User: The target is a glycosyltransferase from Bacteroidales, possibly just one domain of it.

Its sequence is: MIPKIIHLCWFSNDPFPVEIKVCLDTWKRILPDFQVKHWTYQDAKAIGCRFINEALEARKWAFAADAVRFYAIYNEGGIYMDSDIFILKRFDHLIPEHGFVTFQENEMTQLQAAFFMGEKGNAFCKEVFEYYNSNPFLNPDGTYNTIISPITMYDVAKRRGYLPEDKEQHLPDDIIIYPAHYVIPRHKYPTTPDTFAEHRIFGSWRKRKPGRKIELFIKHAIATVRYAVFRR

The starting 75-residue minibinder is: MSELEQEFRDQLLDAFAGEFLEEANERDLRKIARLFRYFQRRFALYYFGYYNEDDELSDEEIIRELRRRYRRLRQ

Predicted complex (target, then binder):
């Protein structure tokens, strides 16, 4: 059984930027029955994983989060979401009773590390986290181990017969991988009927000038109204 | 509310009036008003990290403003 818990990684003492607050508001509004568990610096350090602790000390938050997210689902179950996931609608029909669910990120067959869900103790998260638990972040020569979650996820899925094809796949150990259009990057707009979330990736948006920001916001608002009100 | 918020609100009202009021029925207008408030809030949170609910327009106020602006466009 998958608990109604959303795991959020945010390790710095910095306040949430406005673009992150916008995403978190959609969680509160659309998923009010879910509890959000915020993994802080101290929560992540308490895991006792060398990879995590070294990444935290180096202030390499993204690399620490790469490991913490799989530990969180393995240890507690629930849904992992990057802080820049914008929820469009409910996805209850995708929540499995057992095992693990993720998505393809794009047609290039990378697996979605920004959104996944699983039962406590699921084999997928166990095996991905074992990599981080067995390999330090700081290499012996003083460089960083810059492995990324899509690679560690792919290795686990590949061993179970995952094919690099953008389609729904059911793998051993109750693992389901859905096509990429379910969770889309923001620039793939408008959505499909199956799309329930956007991965917003706000860095490029923040660099735009104020007049351009108003224009883009209005364009998105118009497109959203056409989809939500007039599409049928 | 700030000058930027006021500018956004005015531009969003003009854009929604111009784009939707010719084809929108009464049920559509209520949905449009709710989405208007959603984007007004998103804009404020995006730029200021804060949204004052006391500045919020009601559905009726939004629809009245959209109709007023649409009539001006048609003159």
């Amino acid at each position: 059984m998958i608990p109604k818990i959303i795991h959020l990684c945010w390790f710095s003492n910095d306040p949430f930027p406005v673009e992150i607050k916008v995403c978190l508001d959609t969680w509160k509004r659309i998923l009010p029955d879910f509890q959000v568990k915020h993994w802080t610096y101290q929560d992540a350090k308490a895991i006792g994983c060398r990879f995590i602790n070294e990444a935290l000390e180096a202030r390499k938050w993204a690399f620490a989060a790469d490991a913490v997210r799989f530990y969180a689902i393995y240890n507690e179950g629930g849904i992992y979401m990057d802080s820049d996931i914008f929820i469009l609608k409910r996805f209850d029909h995708l929540i499995p009773e057992h095992g693990f669910v993720t998505f393809q990120e794009n047609e290039m067959t990378q697996l979605q590390a920004a959104f996944f869900m699983g039962e406590k103790g699921n084999a997928f998260c166990k095996e991905v986290f074992e990599y981080y638990n067995s390999n330090p972040f700081l290499n012996p020569d003083g460089t960083y181990n810059t492995i990324i979650s899509p690679i560690t996820m792919y290795d686990v899925a590949k061993r179970r017969g995952y094919l690099p094809e953008d389609k729904e796949q059911h793998l051993p150990d109750d693992i389901i991988i859905y096509p990429a259009h379910y969770v889309i990057p923001r620039h793939k707009y408008p959505t499909t009927p199956d799309t329930f979330a956007e991965h917003r990736i706000f860095g490029s948006w923040r660099k735009r000038k104020p007049g351009r920001k108003i224009e883009l916001f209005i364009k998105h608002a118009i497109a959203t109204v056409r989809y939500a009100v007039f599409r049928r | 509310m700030s000058e930027l918020e006021q500018e956004f609100r005015d531009q969003l009202l003009d854009a929604f009036a111009g784009e939707f009021l010719e084809e929108a029925n009464e049920r559509d207008l209520r949905k449009i008003a709710r989405l208007f408030r959603y984007f007004q809030r998103r804009f404020a949170l995006y730029y200021f990290g804060y949204y004052n609910e006391d500045d919020e327009l009601s559905d009726e106020e939004i629809i009245r403003e959209l109709r007023r602006r649409y009539r001006r466009l048609r003159q």

Where does the binder sit?

Advisor: Its first two helices lie along a largely hydrophobic helical stretch near the target's C-terminus, from K213 to F230. Every structure and binding effect here is computed rather than measured. Each design is compared with the parent sequence, meaning the best one so far.

User: Binder Y38 has no stable target contact, and R42 rests against target F217. Does Y38K/R42K compromise recognition?

Advisor: No, predicted recognition is about the same, so the parent sequence stays. The binder shifts, K38 finds no partner, and K42 only grazes F217. That arginine contact seems dispensable here.

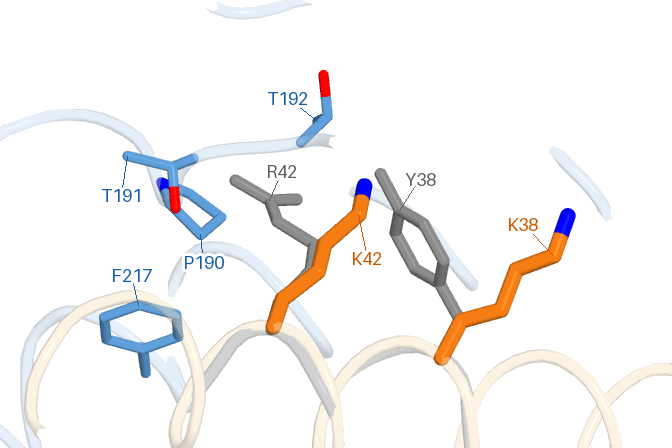
Y38K/R42K near target P190, T191, T192 and F217, with the old binder overlaid on the new pose, old side chains gray, new ones orange and target residues blue. Only one of the repeated predictions is pictured each time, with dashes for its possible hydrogen bonds; the text follows the consensus of the predictions, so the two can differ.

User: Binder F8 touches target I214, F217 and I218, while D28 touches V229 and F230. Is F8M/D28N an improvement?

Advisor: Yes, a large predicted improvement, and it becomes the parent sequence. The binder repositions, with M8 on I214 and N28 on V229. Binder A15 now reaches target I222, L35 reaches V18, and K31 hydrogen-bonds to the backbone of A228. Flexible methionine may let the helices settle better, though this design cannot separate the replacements.

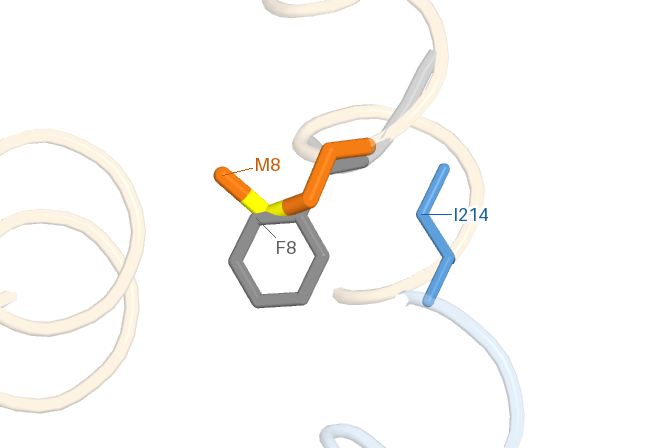
F8M beside target I214, with the old binder overlaid on the new pose.

User: Binder E5, E7 and L73 make no lasting target contact in this parent sequence. Would E5Q/E7Q/L73Q be a step backward?

Advisor: No, it is a predicted step forward, and all three are carried on. Q7 lies against target I214, while Q5 and Q73 remain unengaged. Neutral glutamine may suit that hydrophobic neighbor better than glutamate, but no replacement can take sole credit.

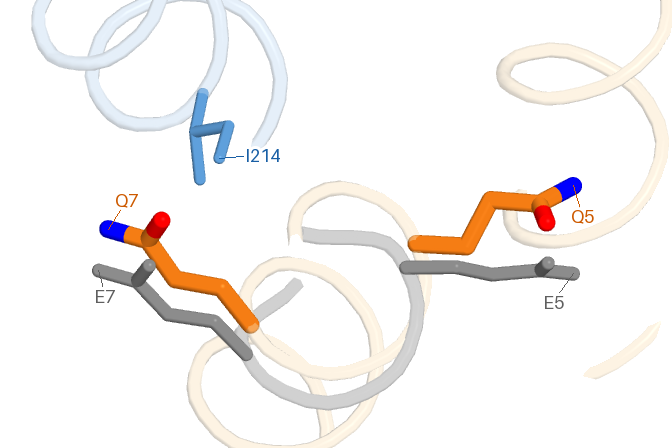
E5Q and E7Q, shown with target I214.

User: Binder N52 sits in a loop, with no regular target contact. Rate N52D: helps, hurts, or neutral?

Advisor: It hurts predicted binding and is dropped. D52 has no target partner either, so the contacts leave the loss unexplained.

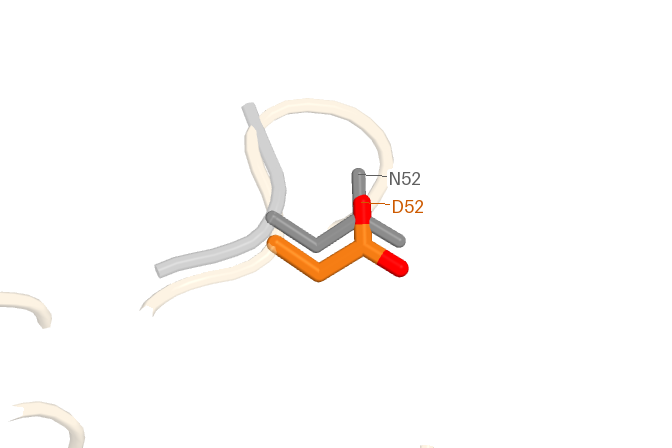
N52D, with no target residue near enough to draw.

User: Binder E23 touches target F230 and forms a salt bridge with R232. L35 touches V18 and V225, and Y46 touches W205 and R206. Should E23M/L35W/Y46D bind worse?

Advisor: Yes, far worse in the predictions. M23 keeps F230 but loses the salt bridge, W35 lies on T224, V225 and A228, and D46 merely brushes F217. Binder K31 also loses its backbone hydrogen bond. Lost charge pairing, added bulk and a missing aromatic ring could each contribute.

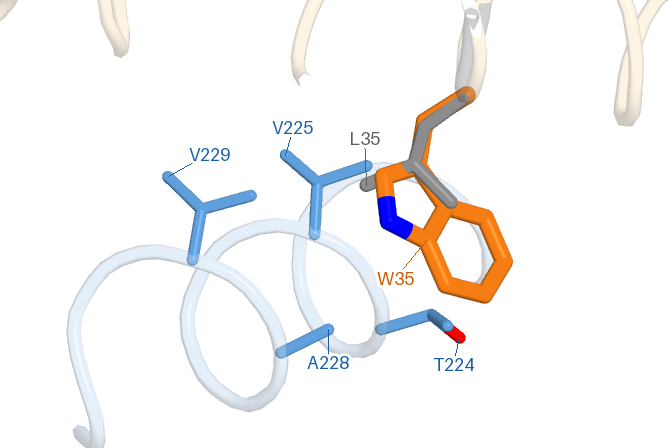
L35W among target T224, V225, A228 and V229, with the old binder overlaid on the new pose.

User: Binder F16 touches target I222 and V225, and I32 touches V229 and F230. Binder E19 lies on I222 and pairs with R226. What is the expected outcome of F16L/E19K/I32M?

Advisor: Probably diminished binding. L16 and M32 keep the same partners, but K19 puts a positive charge beside R226, and binder K31 loses its hydrogen bond. Repulsion in place of a salt bridge is a plausible cause, though it is not isolated.

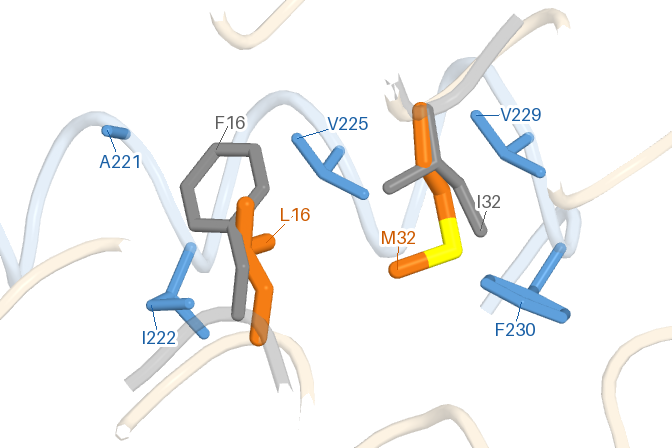
F16L and I32M with target A221, I222, V225, V229 and F230.

User: Binder L12 touches target I218, K31 engages A228 and V229, and Y46 lies on W205 and R206. Does L12W/K31P/Y46W compromise recognition?

Advisor: Yes, predicted recognition is severely compromised. The binder cannot be placed reliably, so new contacts are unknown. Proline may disrupt the second helix, and either tryptophan could crowd the interface.

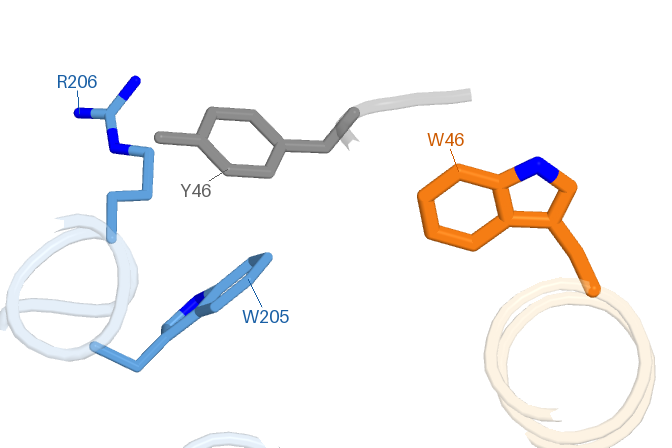
Y46W near target W205 and R206, with the variant overlaid on the parent sequence's pose.

User: Neither binder N52 nor I62, in the third helix, holds onto the target. Does N52D/I62V improve on the parent sequence?

Advisor: No, it is a large predicted step backward. Neither new residue engages the target, yet binder L4 loses I214. Since N52D alone costs less, I62V seems to add to the damage, perhaps by loosening the binder's own packing.

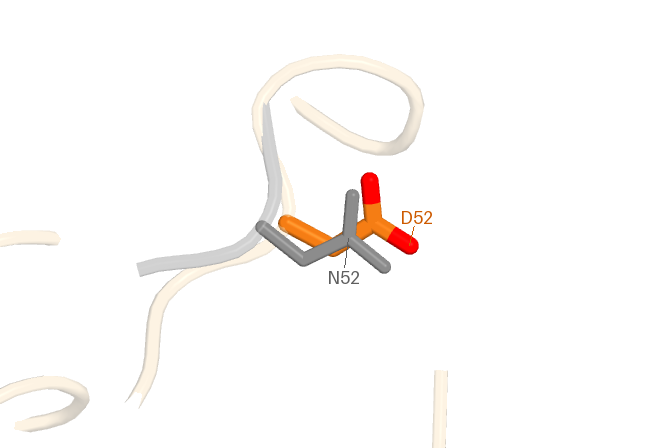
N52D in the N52D/I62V design, with no target residue within drawing range.

User: Binder Q7 rests on target I214. Would Q7F be a step backward?

Advisor: Yes, predicted binding worsens greatly. F7 makes no stable contact, and the binder shifts: L4 leaves target I214, L35 leaves V18, and Y38 loses a hydrogen bond to the V18 backbone. A hydrophobic neighbor is apparently not enough to make a rigid ring fit here.

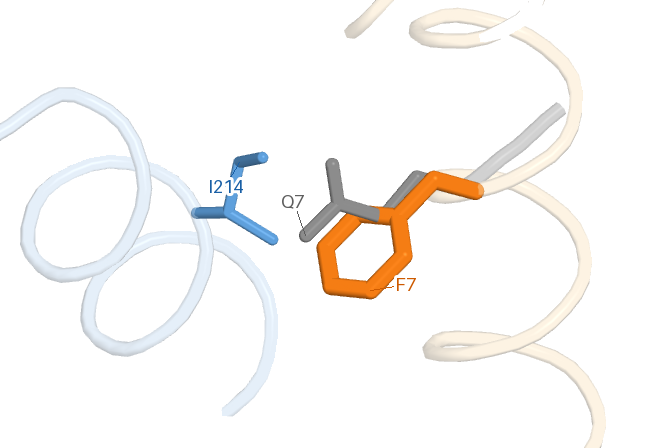
Q7F near target I214, with the old binder overlaid on the new pose.

User: Binder F39 nestles among target F202, F217, A221, T224 and V225. How does F39W rate?

Advisor: It hurts predicted binding badly. W39 keeps F217, A221 and T224 and reaches the target's E19, but loses F202 and V225. The larger indole probably fits this hollow less well than a phenyl ring.

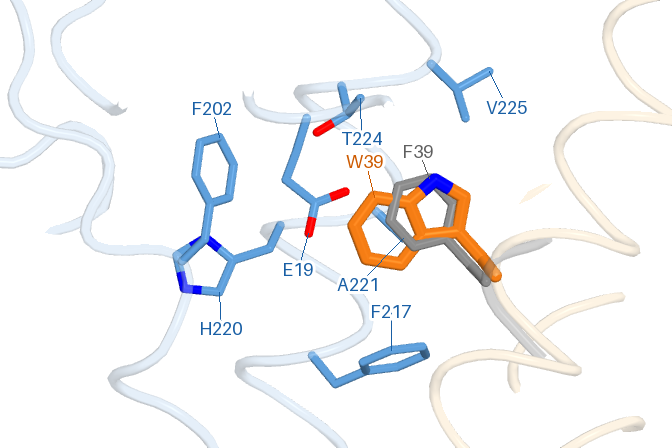
F39W amid target E19, F202, F217, H220, A221, T224 and V225.

User: Binder M8 touches target I214. Should the M8F design bind worse than the parent sequence?

Advisor: Yes, it is predicted to bind much worse. F8 touches I214, F217 and I218, but binder F43 loses target W205. This lone reversal supports a role for methionine in the earlier gain. The ring touches more of the target, yet may keep the rest of the binder from seating well.

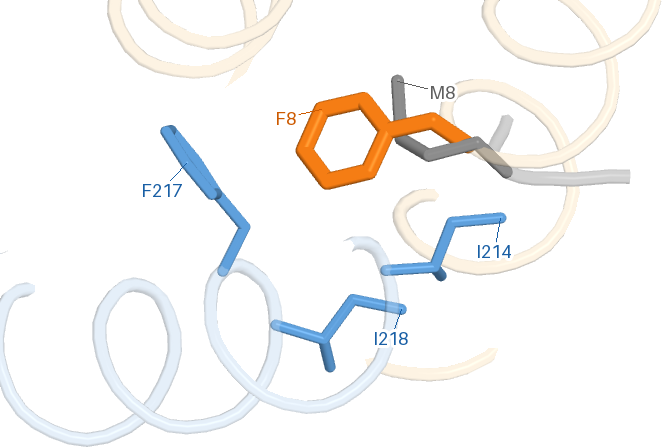
M8F beside target I214, F217 and I218.

User: Binder E23 engages target F230 and R232, F39 fills the hollow around A221, and Y46 lies on W205 and R206. What is expected from E23F/F39N/Y46K?

Advisor: Probably greatly diminished binding. The binder moves, F23 keeps F230 without the salt bridge, N39 retains only A221, and K46 skims R186 and F217. Contacts with target V18 are lost too. Small, polar asparagine likely underfills the hollow, though all three replacements may matter.

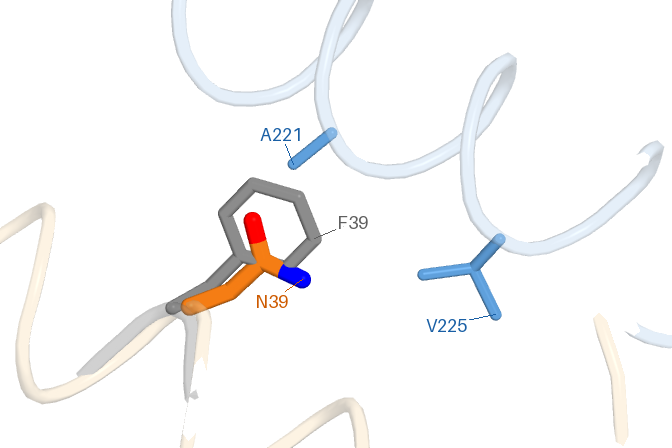
F39N near target A221 and V225, with the old binder overlaid on the new pose.

User: Binder F20 touches target I222, V225, R226 and F230, F39 occupies its hollow, and Y47 touches K213. Does F20I/F39E/Y47F compromise recognition?

Advisor: Yes, predicted recognition suffers heavily. I20 keeps the same partners and F47 adds I214 and F217. E39 touches A221 and pairs with target R186, while the binder shifts and its E19 loses R226. The new charge pairing probably cannot replace the phenyl ring's packing, although F39E is not isolated.

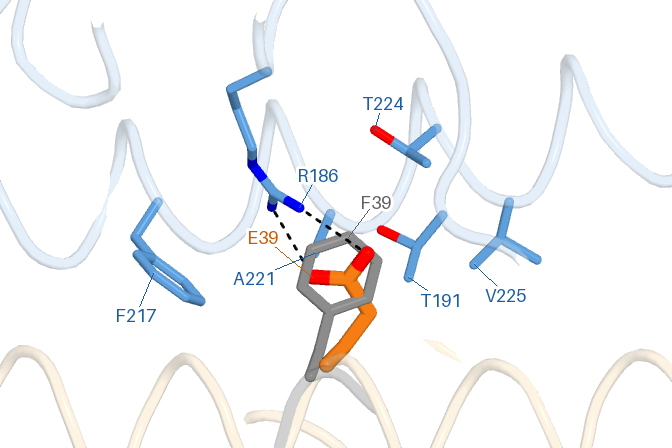
F39E with target R186, T191, F217, A221, T224 and V225, the old binder overlaid on the new pose.

User: Binder Q7 touches target I214, Q11 grazes I214 and I218, and binder E19 engages I222 and R226. Is Q7I/Q11I/E19D an improvement?

Advisor: No, it is a large predicted setback. D19 keeps both partners, but I7 has no stable contact and I11 hardly reaches I218. The binder shifts, and its L4, L12 and A15 lose their contacts. Branched isoleucines or the shorter acid may unseat the first helix, even with the salt bridge intact.

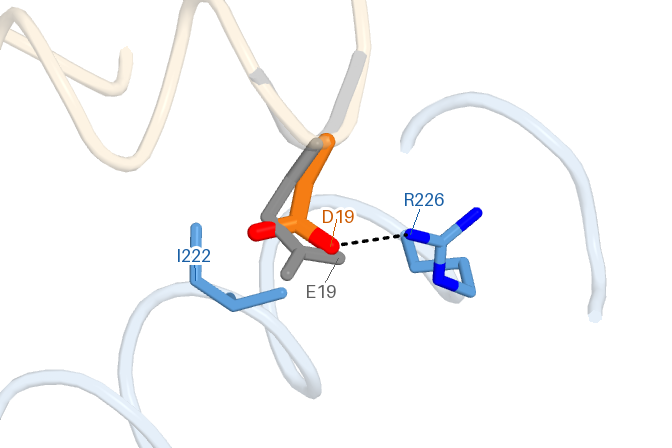
E19D beside target I222 and R226, with the old binder overlaid on the new pose.

User: Binder F48, in the second helix, has no persistent target contact. Would F48N be a step backward?

Advisor: No, it is a predicted step forward and becomes the parent sequence. N48 does not engage the target either, but binder Y38 now lies against the target's E19. The benefit may be an indirect adjustment of the helix, as the contacts do not settle the cause.

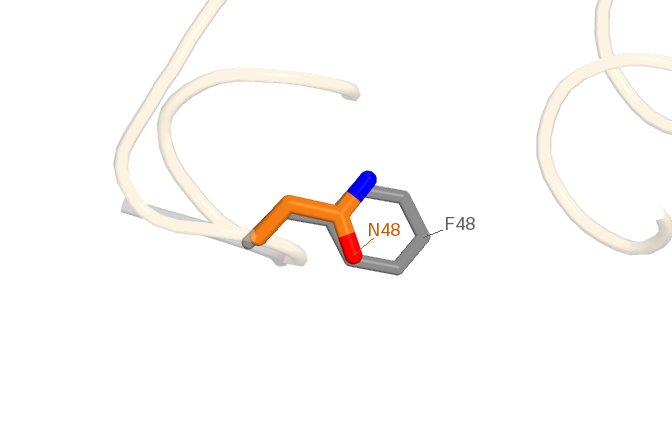
F48N, with no target residue near enough to draw.

User: Binder R34 and L45 lack stable target contacts. Does R34K/L45E help, hurt, or neither?

Advisor: It is predicted to be neutral, so the parent sequence stays. Neither new residue engages the target. Binder Y38 loses its packing on target E19, while binder R42 is no longer near the like-charged R206. These changes may be minor or may offset each other.

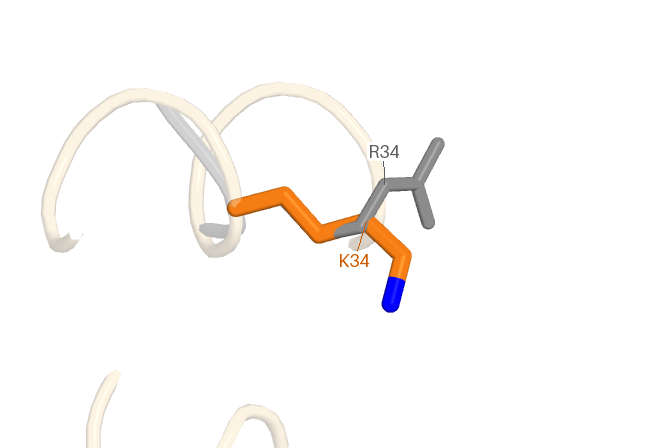
R34K, with no target residue within drawing range.

User: Binder L21, R34 and R37 have no steady target partners. Should L21V/R34K/R37K bind worse?

Advisor: No, predicted binding is about the same, and it is not carried forward. The new residues remain unengaged. Binder F16 gains target A221 and N28 gains F230, while A15 loses I222. These conservative replacements seem easily tolerated.

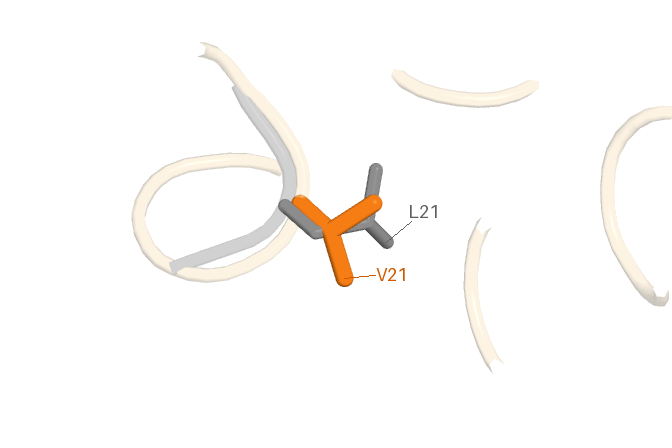
L21V, with no target residue close enough to show.

User: Which design is best overall?

Advisor: The one carrying E5Q/E7Q/F8M/D28N/F48N/L73Q, which is predicted to bind far better than the start and has a confidently modelled interface.

Its sequence is: MSELQQQMRDQLLDAFAGEFLEEANERNLRKIARLFRYFQRRFALYYNGYYNEDDELSDEEIIRELRRRYRRQRQ

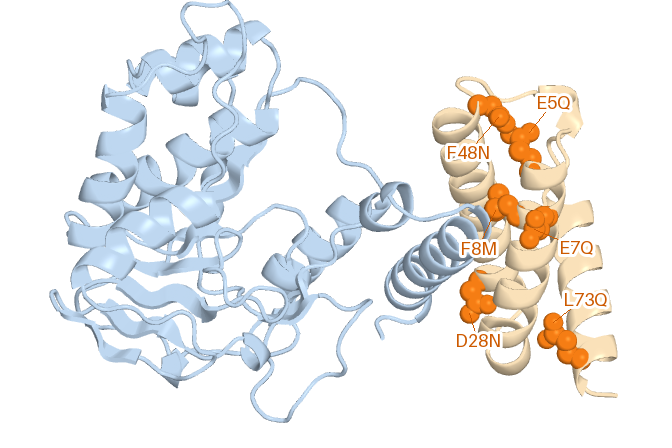
The whole final complex, with the target pale blue, the binder pale orange and side chains that differ from the start as orange spheres.

User: What does this target want from a binder?

Advisor: The predictions favor well-fitted hydrophobic side chains along the target helix. The clearest preferences, from single replacements, are binder M8 over phenylalanine against target I214 and F217, F39 over tryptophan around A221, and Q7 over phenylalanine beside I214. Binder L4, L12, A15, F16, F20, I32 and L35 extend the packing from I214 to F230, while F43 and Y46 cover W205.

Polar contacts border that surface. Binder E19 and E23 pair with target R226 and R232, K31 hydrogen-bonds to the A228 backbone, and Y38 and R42 engage the target's E19. The predictions favor keeping both acids, K31 and Y46, though that evidence comes from combined replacements.

Away from the interface, they favor asparagine at binder positions 48 and 52 and isoleucine at 62, and tolerate the replacements tried at 21, 34, 37 and 45. They argue against extra bulk at 7, 8 and 39 and, less directly, against polar residues at 39, positive charge facing target R226, and proline within the second helix.